# Fitting a nanobody to a bacterial M15A peptidase domain

The surface in question is a patchwork of short strands, loops and helices, where aromatic and charged side chains sit among glycines. It belongs to a bacterial peptidase M15A C-terminal domain-containing protein, possibly shown here as a single domain. All structures and binding outcomes below are computed predictions, not measurements.

Target: MPKRRITEHFTMDELVFSQTALRLGIDNTPTAETQRNLVLLARFLEDVRALLGDSPLVISSGYRSPALNQRIGGSLNSAHMSGLAADFTVPAAGTVLQVCRVIERSGLGFEQLIHEFGGWVHLAIPPAGRAASRRVNSIFAGTGYMAGIRPKPTPIE

Starting nanobody: EVQLVESGGGLVQAGGSLRLSCAASGSTDGIVIMGWYRQAPGKQRVVVASIFFNGITEYSNSVKGRFTISRDNAKNTVYLQMNSLKPEDTAVYYCWLAFENRKEYWGQGTQVTVSS

The two are predicted to dock like this:
Amino acid sequence: MPKRRITEHFTMDELVFSQTALRLGIDNTPTAETQRNLVLLARFLEDVRALLGDSPLVISSGYRSPALNQRIGGSLNSAHMSGLAADFTVPAAGTVLQVCRVIERSGLGFEQLIHEFGGWVHLAIPPAGRAASRRVNSIFAGTGYMAGIRPKPTPIE
Amino acid sequence: EVQLVESGGGLVQAGGSLRLSCAASGSTDGIVIMGWYRQAPGKQRVVVASIFFNGITEYSNSVKGRFTISRDNAKNTVYLQMNSLKPEDTAVYYCWLAFENRKEYWGQGTQVTVSS
Repeated sequence: MPKRRITEHFTMDELVFSQTALRLGIDNTPTAETQRNLVLLARFLEDVRALLGDSPLVISSGYRSPALNQRIGGSLNSAHMSGLAADFTVPAAGTVLQVCRVIERSGLGFEQLIHEFGGWVHLAIPPAGRAASRRVNSIFAGTGYMAGIRPKPTPIE
Repeated sequence: EVQLVESGGGLVQAGGSLRLSCAASGSTDGIVIMGWYRQAPGKQRVVVASIFFNGITEYSNSVKGRFTISRDNAKNTVYLQMNSLKPEDTAVYYCWLAFENRKEYWGQGTQVTVSS
């Protein structure tokens, strides 16, 4: 079976793959409209890849079908359900913190960038034709959302 | 709804070992991180170790090389093997987990006391 490569370094398969969906037997097939969004996402991720010295991105979550999103307790407005968000790491480029800071300091037009629990980057793009908001947050155990890209909290004392 | 049950704490001499367990039950689909935090008397709760869904682990500098976190996916259980224990490891140890939707759950805590 040929892989559905949509840009130089990204395939449709890796953007729709979900280990949770596979384990639970949940269909994670995107609609045609969502596939068009995933092409836009893949093009944006090529820019992120280039920004990070052509380091491979390791995608852990991209598209989430409504059934998958509901099962994992995701929001009804999740950009993952629209094919407009990906969670990833870039091990060859550094820690998740370092990667988040490089993306934040760039001129890239992301909608949302989140440093999640020290474990991955969450990046969303705006829908086609919409201006990017460039919202930046961090979240760690017990903190809720915090403004900006932050390191894991270190206790003072 | 998730319930966390910790076990394995207790009193141990310096240099000894303990193994903590934390079993997650209830609606466990979508867990992306499990981990251990500890709180010594009069201190803030701090991270000890985390294990991510993809198998990556992280440790605080104070426990690297002495503690090992692991996960049994079939049992939704996370373990903390604590070797070469020191009096400064004395704390209440809390199990913690987070879901893809960023919802978090904390255990009740289990006391670990390391005597010299």

Numbering runs sequentially along each chain, without an antibody scheme. Substitutions are always in the binder, and each round modifies the current lead, initially this nanobody, which the model cannot place confidently on the target.

## Across the binding loops

Problem: Round 1 tries V32L in CDR1, where valine has no known contacts. Is it predicted to do anything to binding at all?

Solution: Yes, it weakens predicted binding and is dropped. The longer leucine also leaves the pose uncertain, so contacts offer no explanation.

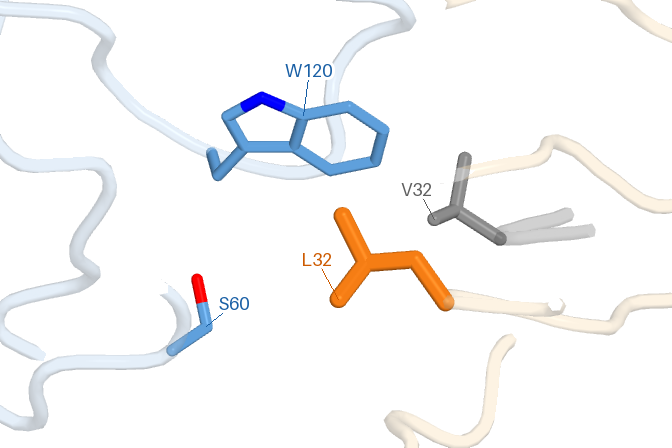
V32L near target S60 and W120, with the old side chain gray, the new one orange and target residues blue. Dashes in these pictures mark polar contacts in a single prediction; a bond that most other predictions lack is treated as absent in the text.

Problem: Round 2 replaces a CDR2 glutamate, its partners likewise unknown. What does E58I do to predicted affinity?

Solution: It lowers it, so E58 stays. Isoleucine removes a charge, but without a reliable pose we cannot say why that matters.

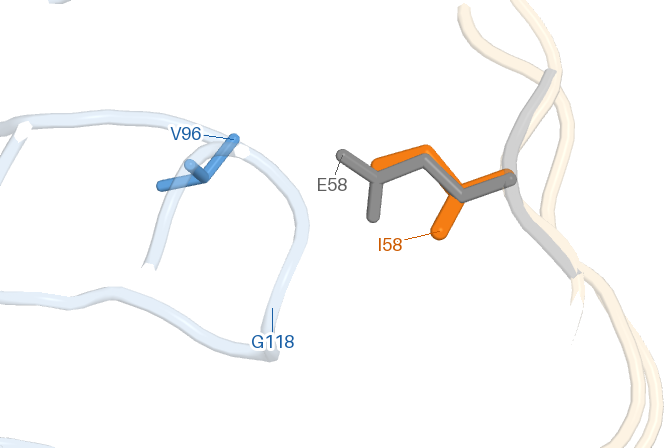
E58I near target V96 and G118, with the old binder laid onto the new pose.

Problem: Round 3 makes I33E/E100S, in CDR1 and CDR3, at residues with no established contacts. Can you tell whether the target gains a stronger predicted partner?

Solution: No, a weaker one, which is discarded. The pose remains unsettled, and we cannot separate charging a hydrophobic position from shortening an acidic one.

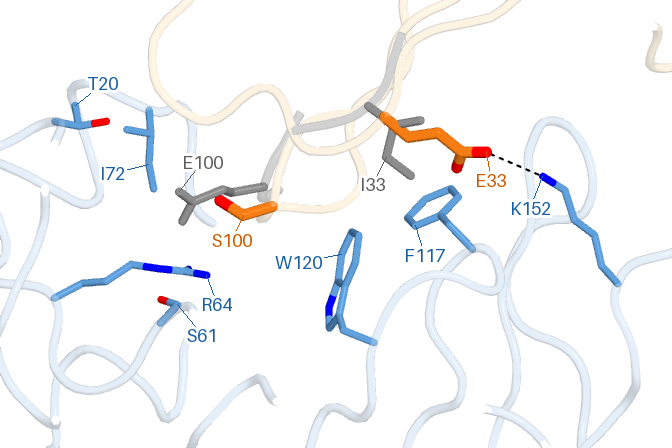
I33E/E100S with target T20, R64, I72, F117 and W120.

Problem: Round 4 makes F52I in CDR2, where the phenylalanine has no dependable placement. Would the model prefer this variant for engaging the target?

Solution: Yes, it is predicted to bind better and becomes the current lead. A confident pose emerges, with I52 against target W120. The branched side chain may fit beside that ring more easily than phenylalanine does.

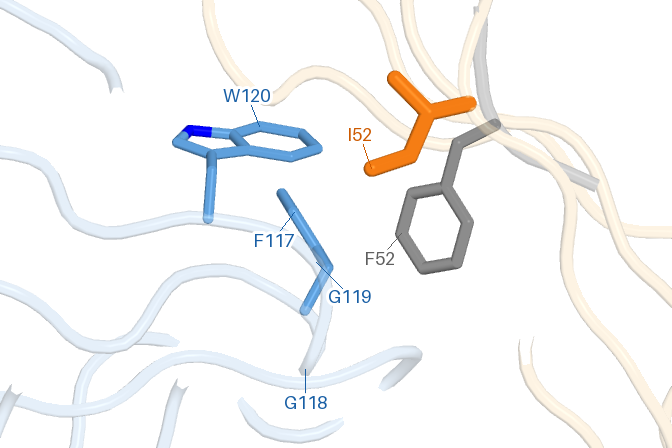
F52I beside target F117, G118, G119 and W120.

## The target's 140s loop and helical edge

Problem: Round 5 tries E104Q in CDR3. The glutamate rests against target F117 and A141 and hydrogen-bonds to the G142 backbone. Does the substitution affect predicted binding?

Solution: Not really; it is neutral, and the current lead stands. Glutamine preserves those contacts and adds hydrogen bonds to the target backbone at F140 and T143, while binder N101 meets target G74. Extra contacts need not improve a prediction.

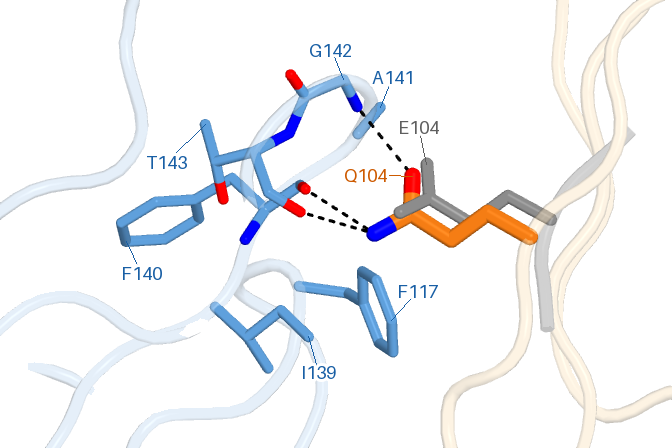
E104Q with target F117 and the I139 to T143 stretch.

Problem: Round 6 makes D29F/A98V. In CDR1, D29 touches target L24 and R71, forming a salt bridge with the latter; in CDR3, A98 contacts target F117. What happens to predicted affinity?

Solution: It rises, and both substitutions are kept. F29 lies against L24, giving up the salt bridge, and V98 stays on F117. Larger nonpolar groups plausibly suit these hydrophobic partners, though neither is tested alone.

Elsewhere, binder R102 gains a salt bridge to target D87, approaches the positive R64 and loses a hydrogen bond to Y145. Binder S62 gains a hydrogen bond to target E157, while binder I52 eases off target W120 and binder E100 loses its salt bridge to target R64.

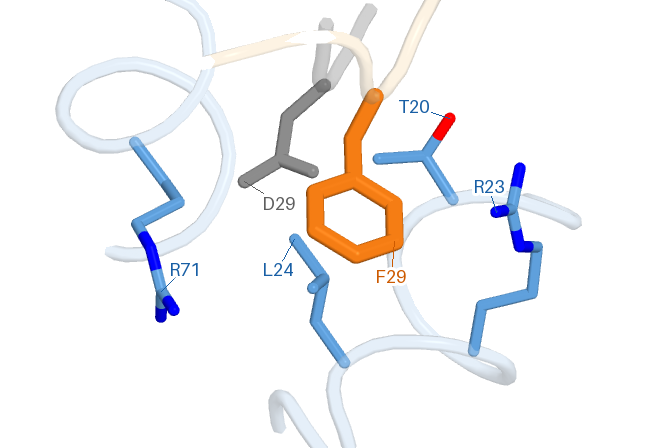
D29F beside target T20, R23, L24 and R71.

Problem: Round 7 makes E104I, replacing a glutamate that now touches target A141 and hydrogen-bonds to the G142 backbone. Does the model see a stronger partner than the current lead?

Solution: No, a far weaker one, so E104 remains. The pose becomes uncertain. Isoleucine's side chain cannot hydrogen-bond, which probably leaves the target's loop backbone unsatisfied.

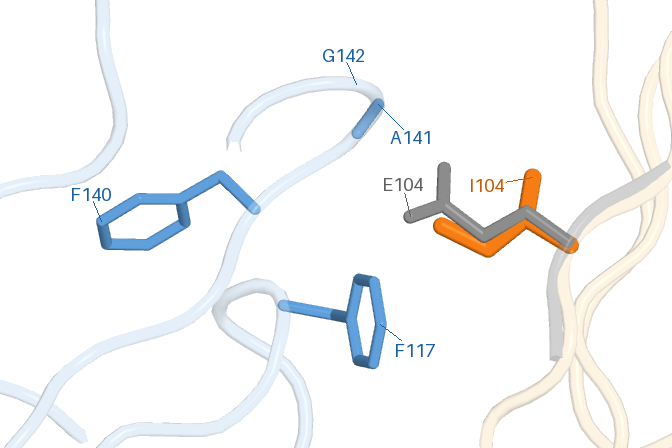
E104I near target F117, F140, A141 and G142, with the variant laid onto the earlier design's pose.

Problem: Round 8 combines V32L/E104Q. V32 leans on target W120, and E104 still holds A141 and the G142 backbone. Would this variant be preferred over the current lead?

Solution: Yes, it is predicted to bind far better and takes over. L32 stays on W120, while Q104 contacts F117 and A141 and hydrogen-bonds to the backbone of F140, G142 and T143. Leucine may fill its space better, and an amide can both donate and accept hydrogen bonds. Yet neither helped alone in earlier designs, so the gain may depend on their pairing or on the intervening substitutions.

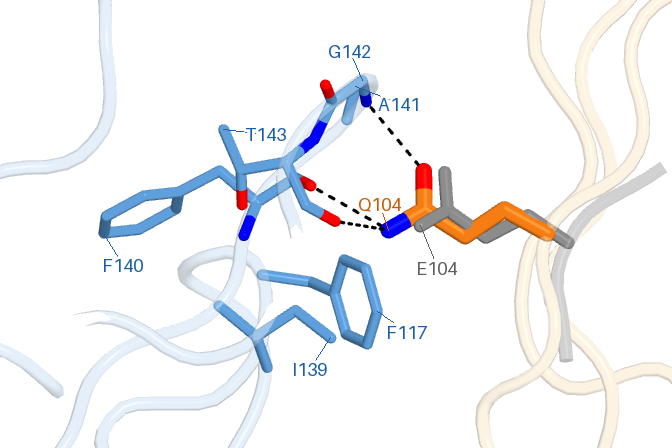
E104Q against target F117, F140, A141, G142 and T143.

## The glycine turn and the W120 flank

Problem: Round 9 tries N101I in CDR3. The asparagine hydrogen-bonds to the backbone of target I72 and sits against G73. Does predicted binding change?

Solution: Yes, it weakens sharply, and N101 stays. No reliable pose survives. This glycine-rich turn offers mostly backbone, which likely suits a small amide better than a branched hydrocarbon.

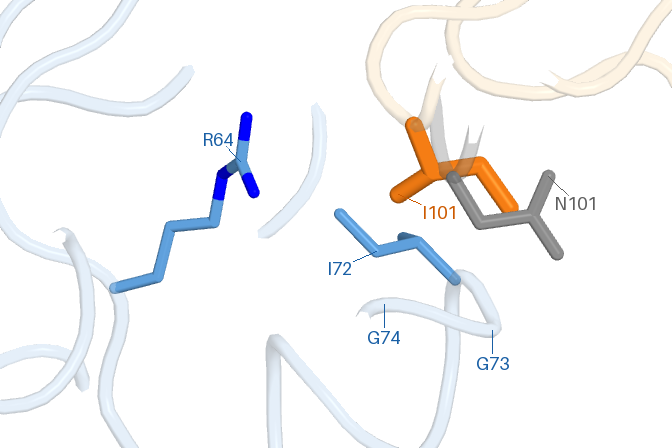
N101I near target R64, I72, G73 and G74.

Problem: Round 10 makes I52W, where isoleucine only grazes target G119 and W120. What does the larger side chain do to predicted affinity?

Solution: It lowers it greatly and is rejected. As with phenylalanine here, the model finds no convincing pose, suggesting too little room for an aromatic ring.

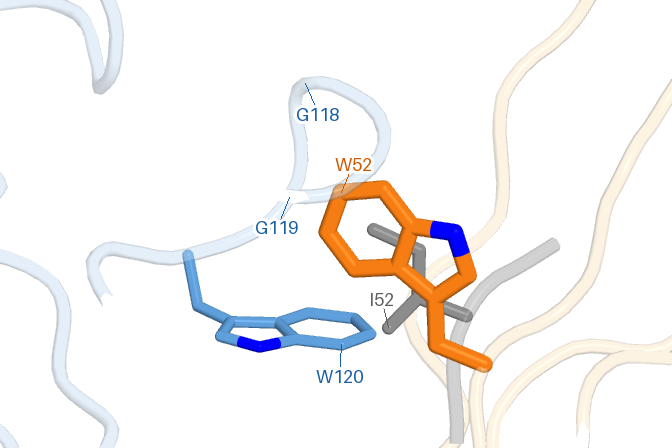
I52W beside target G118, G119 and W120.

Problem: Round 11 shortens the same residue, so lightly engaged with target G119 and W120. Can you tell whether I52V makes a stronger predicted partner?

Solution: No, a much weaker one, and I52 remains. Valine brushes the same residues, so contacts do not explain the drop. With larger and smaller side chains both disfavored, isoleucine may supply a precise fit, perhaps within the binder itself.

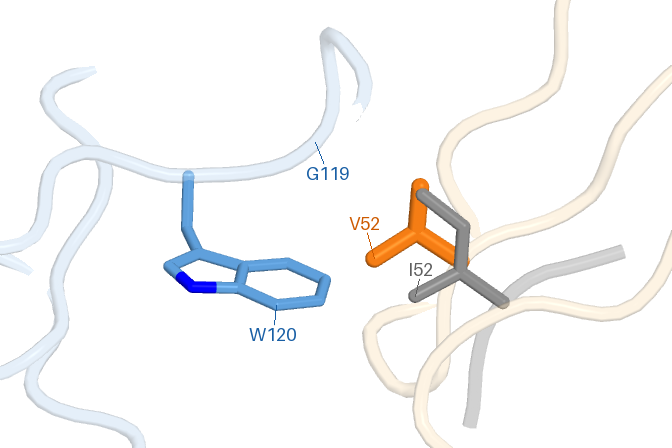
I52V beside target G119 and W120.

Problem: Round 12 makes S50N/N101D. In CDR2, S50 skims target K152, while N101 holds the I72 backbone and touches G73. Would the model favor this variant?

Solution: No, the current lead is predicted to bind far better and stays. The variant has no trustworthy pose. Aspartate, like isoleucine, lacks asparagine's side-chain hydrogen-bond donor, but S50N could also be responsible.

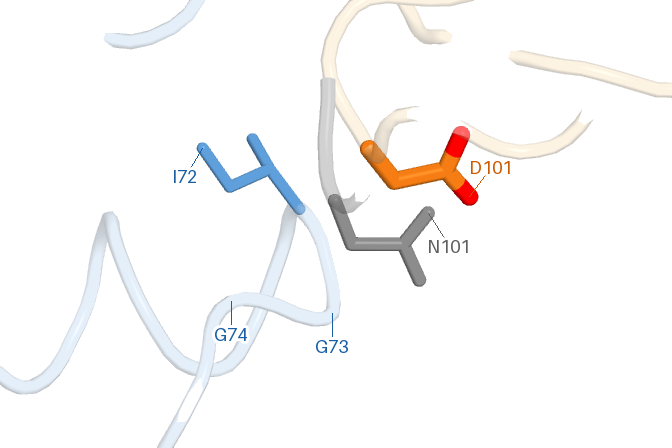
N101D beside target I72, G73 and G74.

## Along CDR3

Problem: Round 13 tries F99L, at a residue with no consistent target contact. Does it do anything to predicted binding?

Solution: Yes, it strengthens it, giving a new current lead. L99 makes no lasting contact either, and binder F53 comes off target W120. The contacts leave the gain unexplained; leucine may help CDR3 settle into a suitable shape.

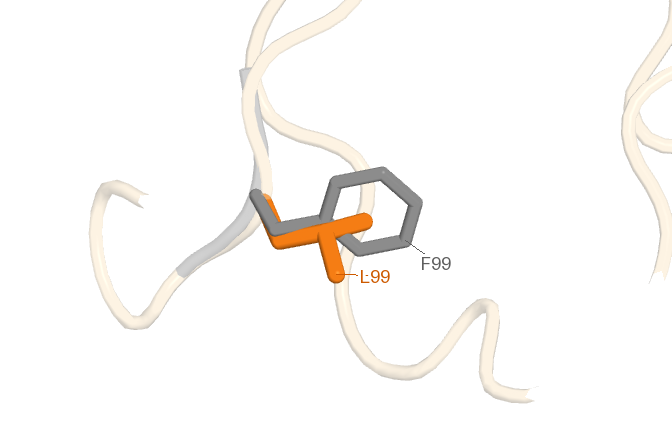
F99L, with no target residue close enough to draw.

Problem: Round 14 makes F53L/R102K. In CDR2, F53 rests on target S60. R102 forms salt bridges with target D87 and E116 and lies against E116, close to the like-charged R64. How does predicted affinity respond?

Solution: It falls, so neither is kept. L53 has no stable contact, whereas K102 retains arginine's interactions and also touches target W120. The lost ring may matter, or lysine may serve the acids less well; the pair cannot tell us which.

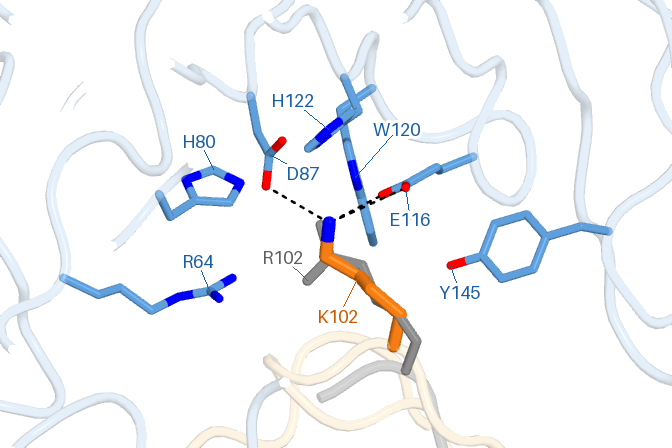
R102K among target R64, D87, E116, W120 and Y145.

Problem: Round 15 makes Q104Y. Glutamine touches target F117 and A141 and bonds to the backbone of F140, G142 and T143. Does the target get a stronger predicted partner?

Solution: No, a far weaker one, and Q104 stays. The model can no longer place the binder confidently. Taken with isoleucine, this suggests the loop needs a slender, flexible side chain with a polar tip, as glutamate and glutamine have.

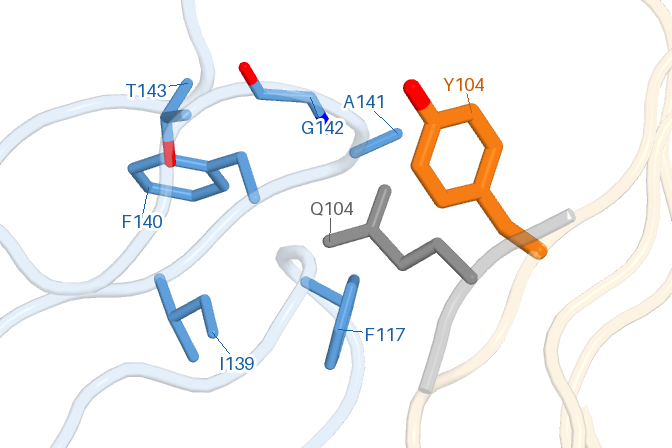
Q104Y with target F117 and the I139 to T143 stretch.

Problem: Round 16 tries E100Y, replacing a glutamate that hydrogen-bonds to target T20 and lies against I72. Would this variant be preferred?

Solution: No, predicted binding is far better with the current lead, which is retained. Y100 touches I72 but loses the T20 bond, although binder N101 adds contact with target G74 and a hydrogen bond to the G73 backbone. The acid probably suits T20 and the positive surroundings better.

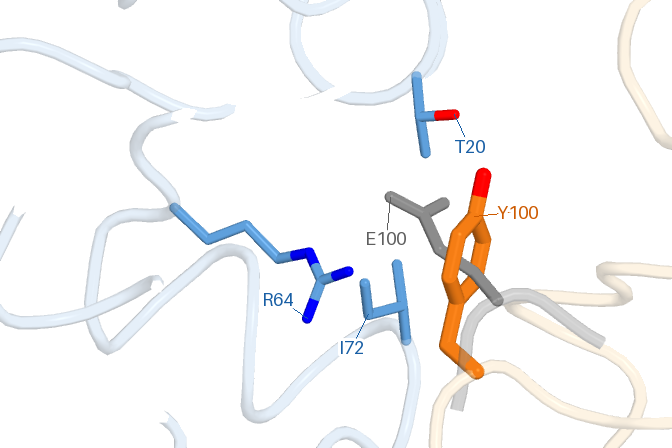
E100Y near target T20, R64 and I72.

Problem: Round 17 makes R102N, where arginine pairs with target D87 and E116 near R64. Does this alter predicted binding?

Solution: Yes, it weakens it greatly, so R102 stays. N102 hydrogen-bonds to target E116 and Y145 and touches F117, and binder N101 bonds to the target's G73 backbone. The salt bridges are gone, however, and their loss likely outweighs any relief of repulsion from R64.

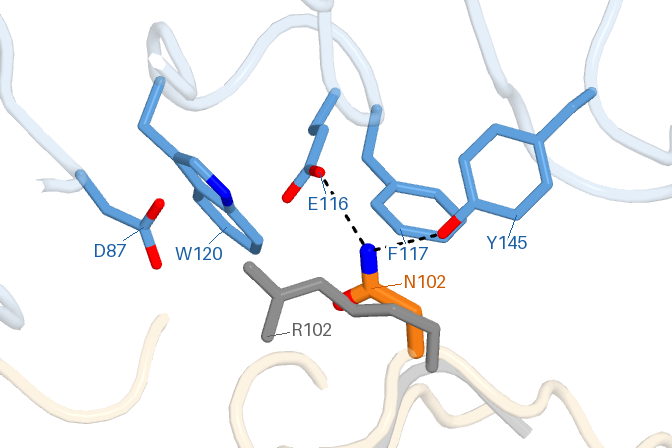
R102N among target D87, E116, F117, W120 and Y145.

## The whole interface

The best design comes from round 13 and carries D29F/V32L/F52I/A98V/F99L/E104Q. It has a confidently modelled interface and is predicted to bind far better than the start.

Its sequence: EVQLVESGGGLVQAGGSLRLSCAASGSTFGILIMGWYRQAPGKQRVVVASIIFNGITEYSNSVKGRFTISRDNAKNTVYLQMNSLKPEDTAVYYCWLVLENRKQYWGQGTQVTVSS

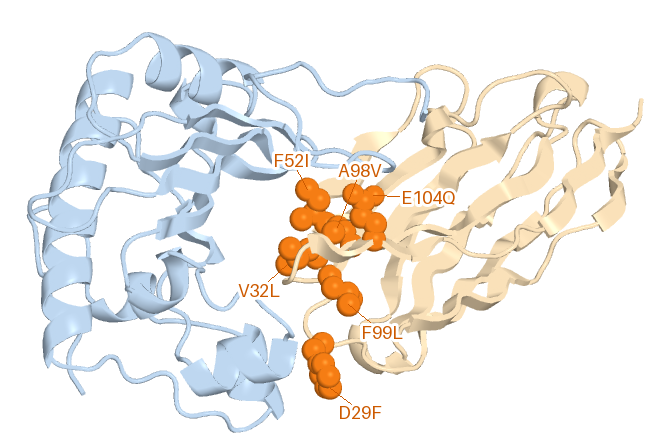
The final complex, with the target pale blue, the binder pale orange and side chains differing from the start as orange spheres.

What, then, does this target want? The predictions favor nonpolar cover for target F117 and W120, supplied by binder L32, I33, W96 and V98, with F29 on target L24 and R71 and F53 on target S60. Binder Y37, V46 and E58 extend the modelled interface to target A141, P155 and K152 respectively, the last through a salt bridge.

In CDR3, they favor specific polar partners: binder E100 for target T20, N101 for the I72 backbone, a long, positive R102 for D87 and E116, and Q104 for the backbone of the 140s loop. Isoleucine at binder position 52 and leucine at 99 are preferred despite little or no direct contact.

The predictions disfavor aromatic rings or valine at 52, isoleucine or tyrosine in place of the polar CDR3 residues where tried, and removing the positive charge at 102.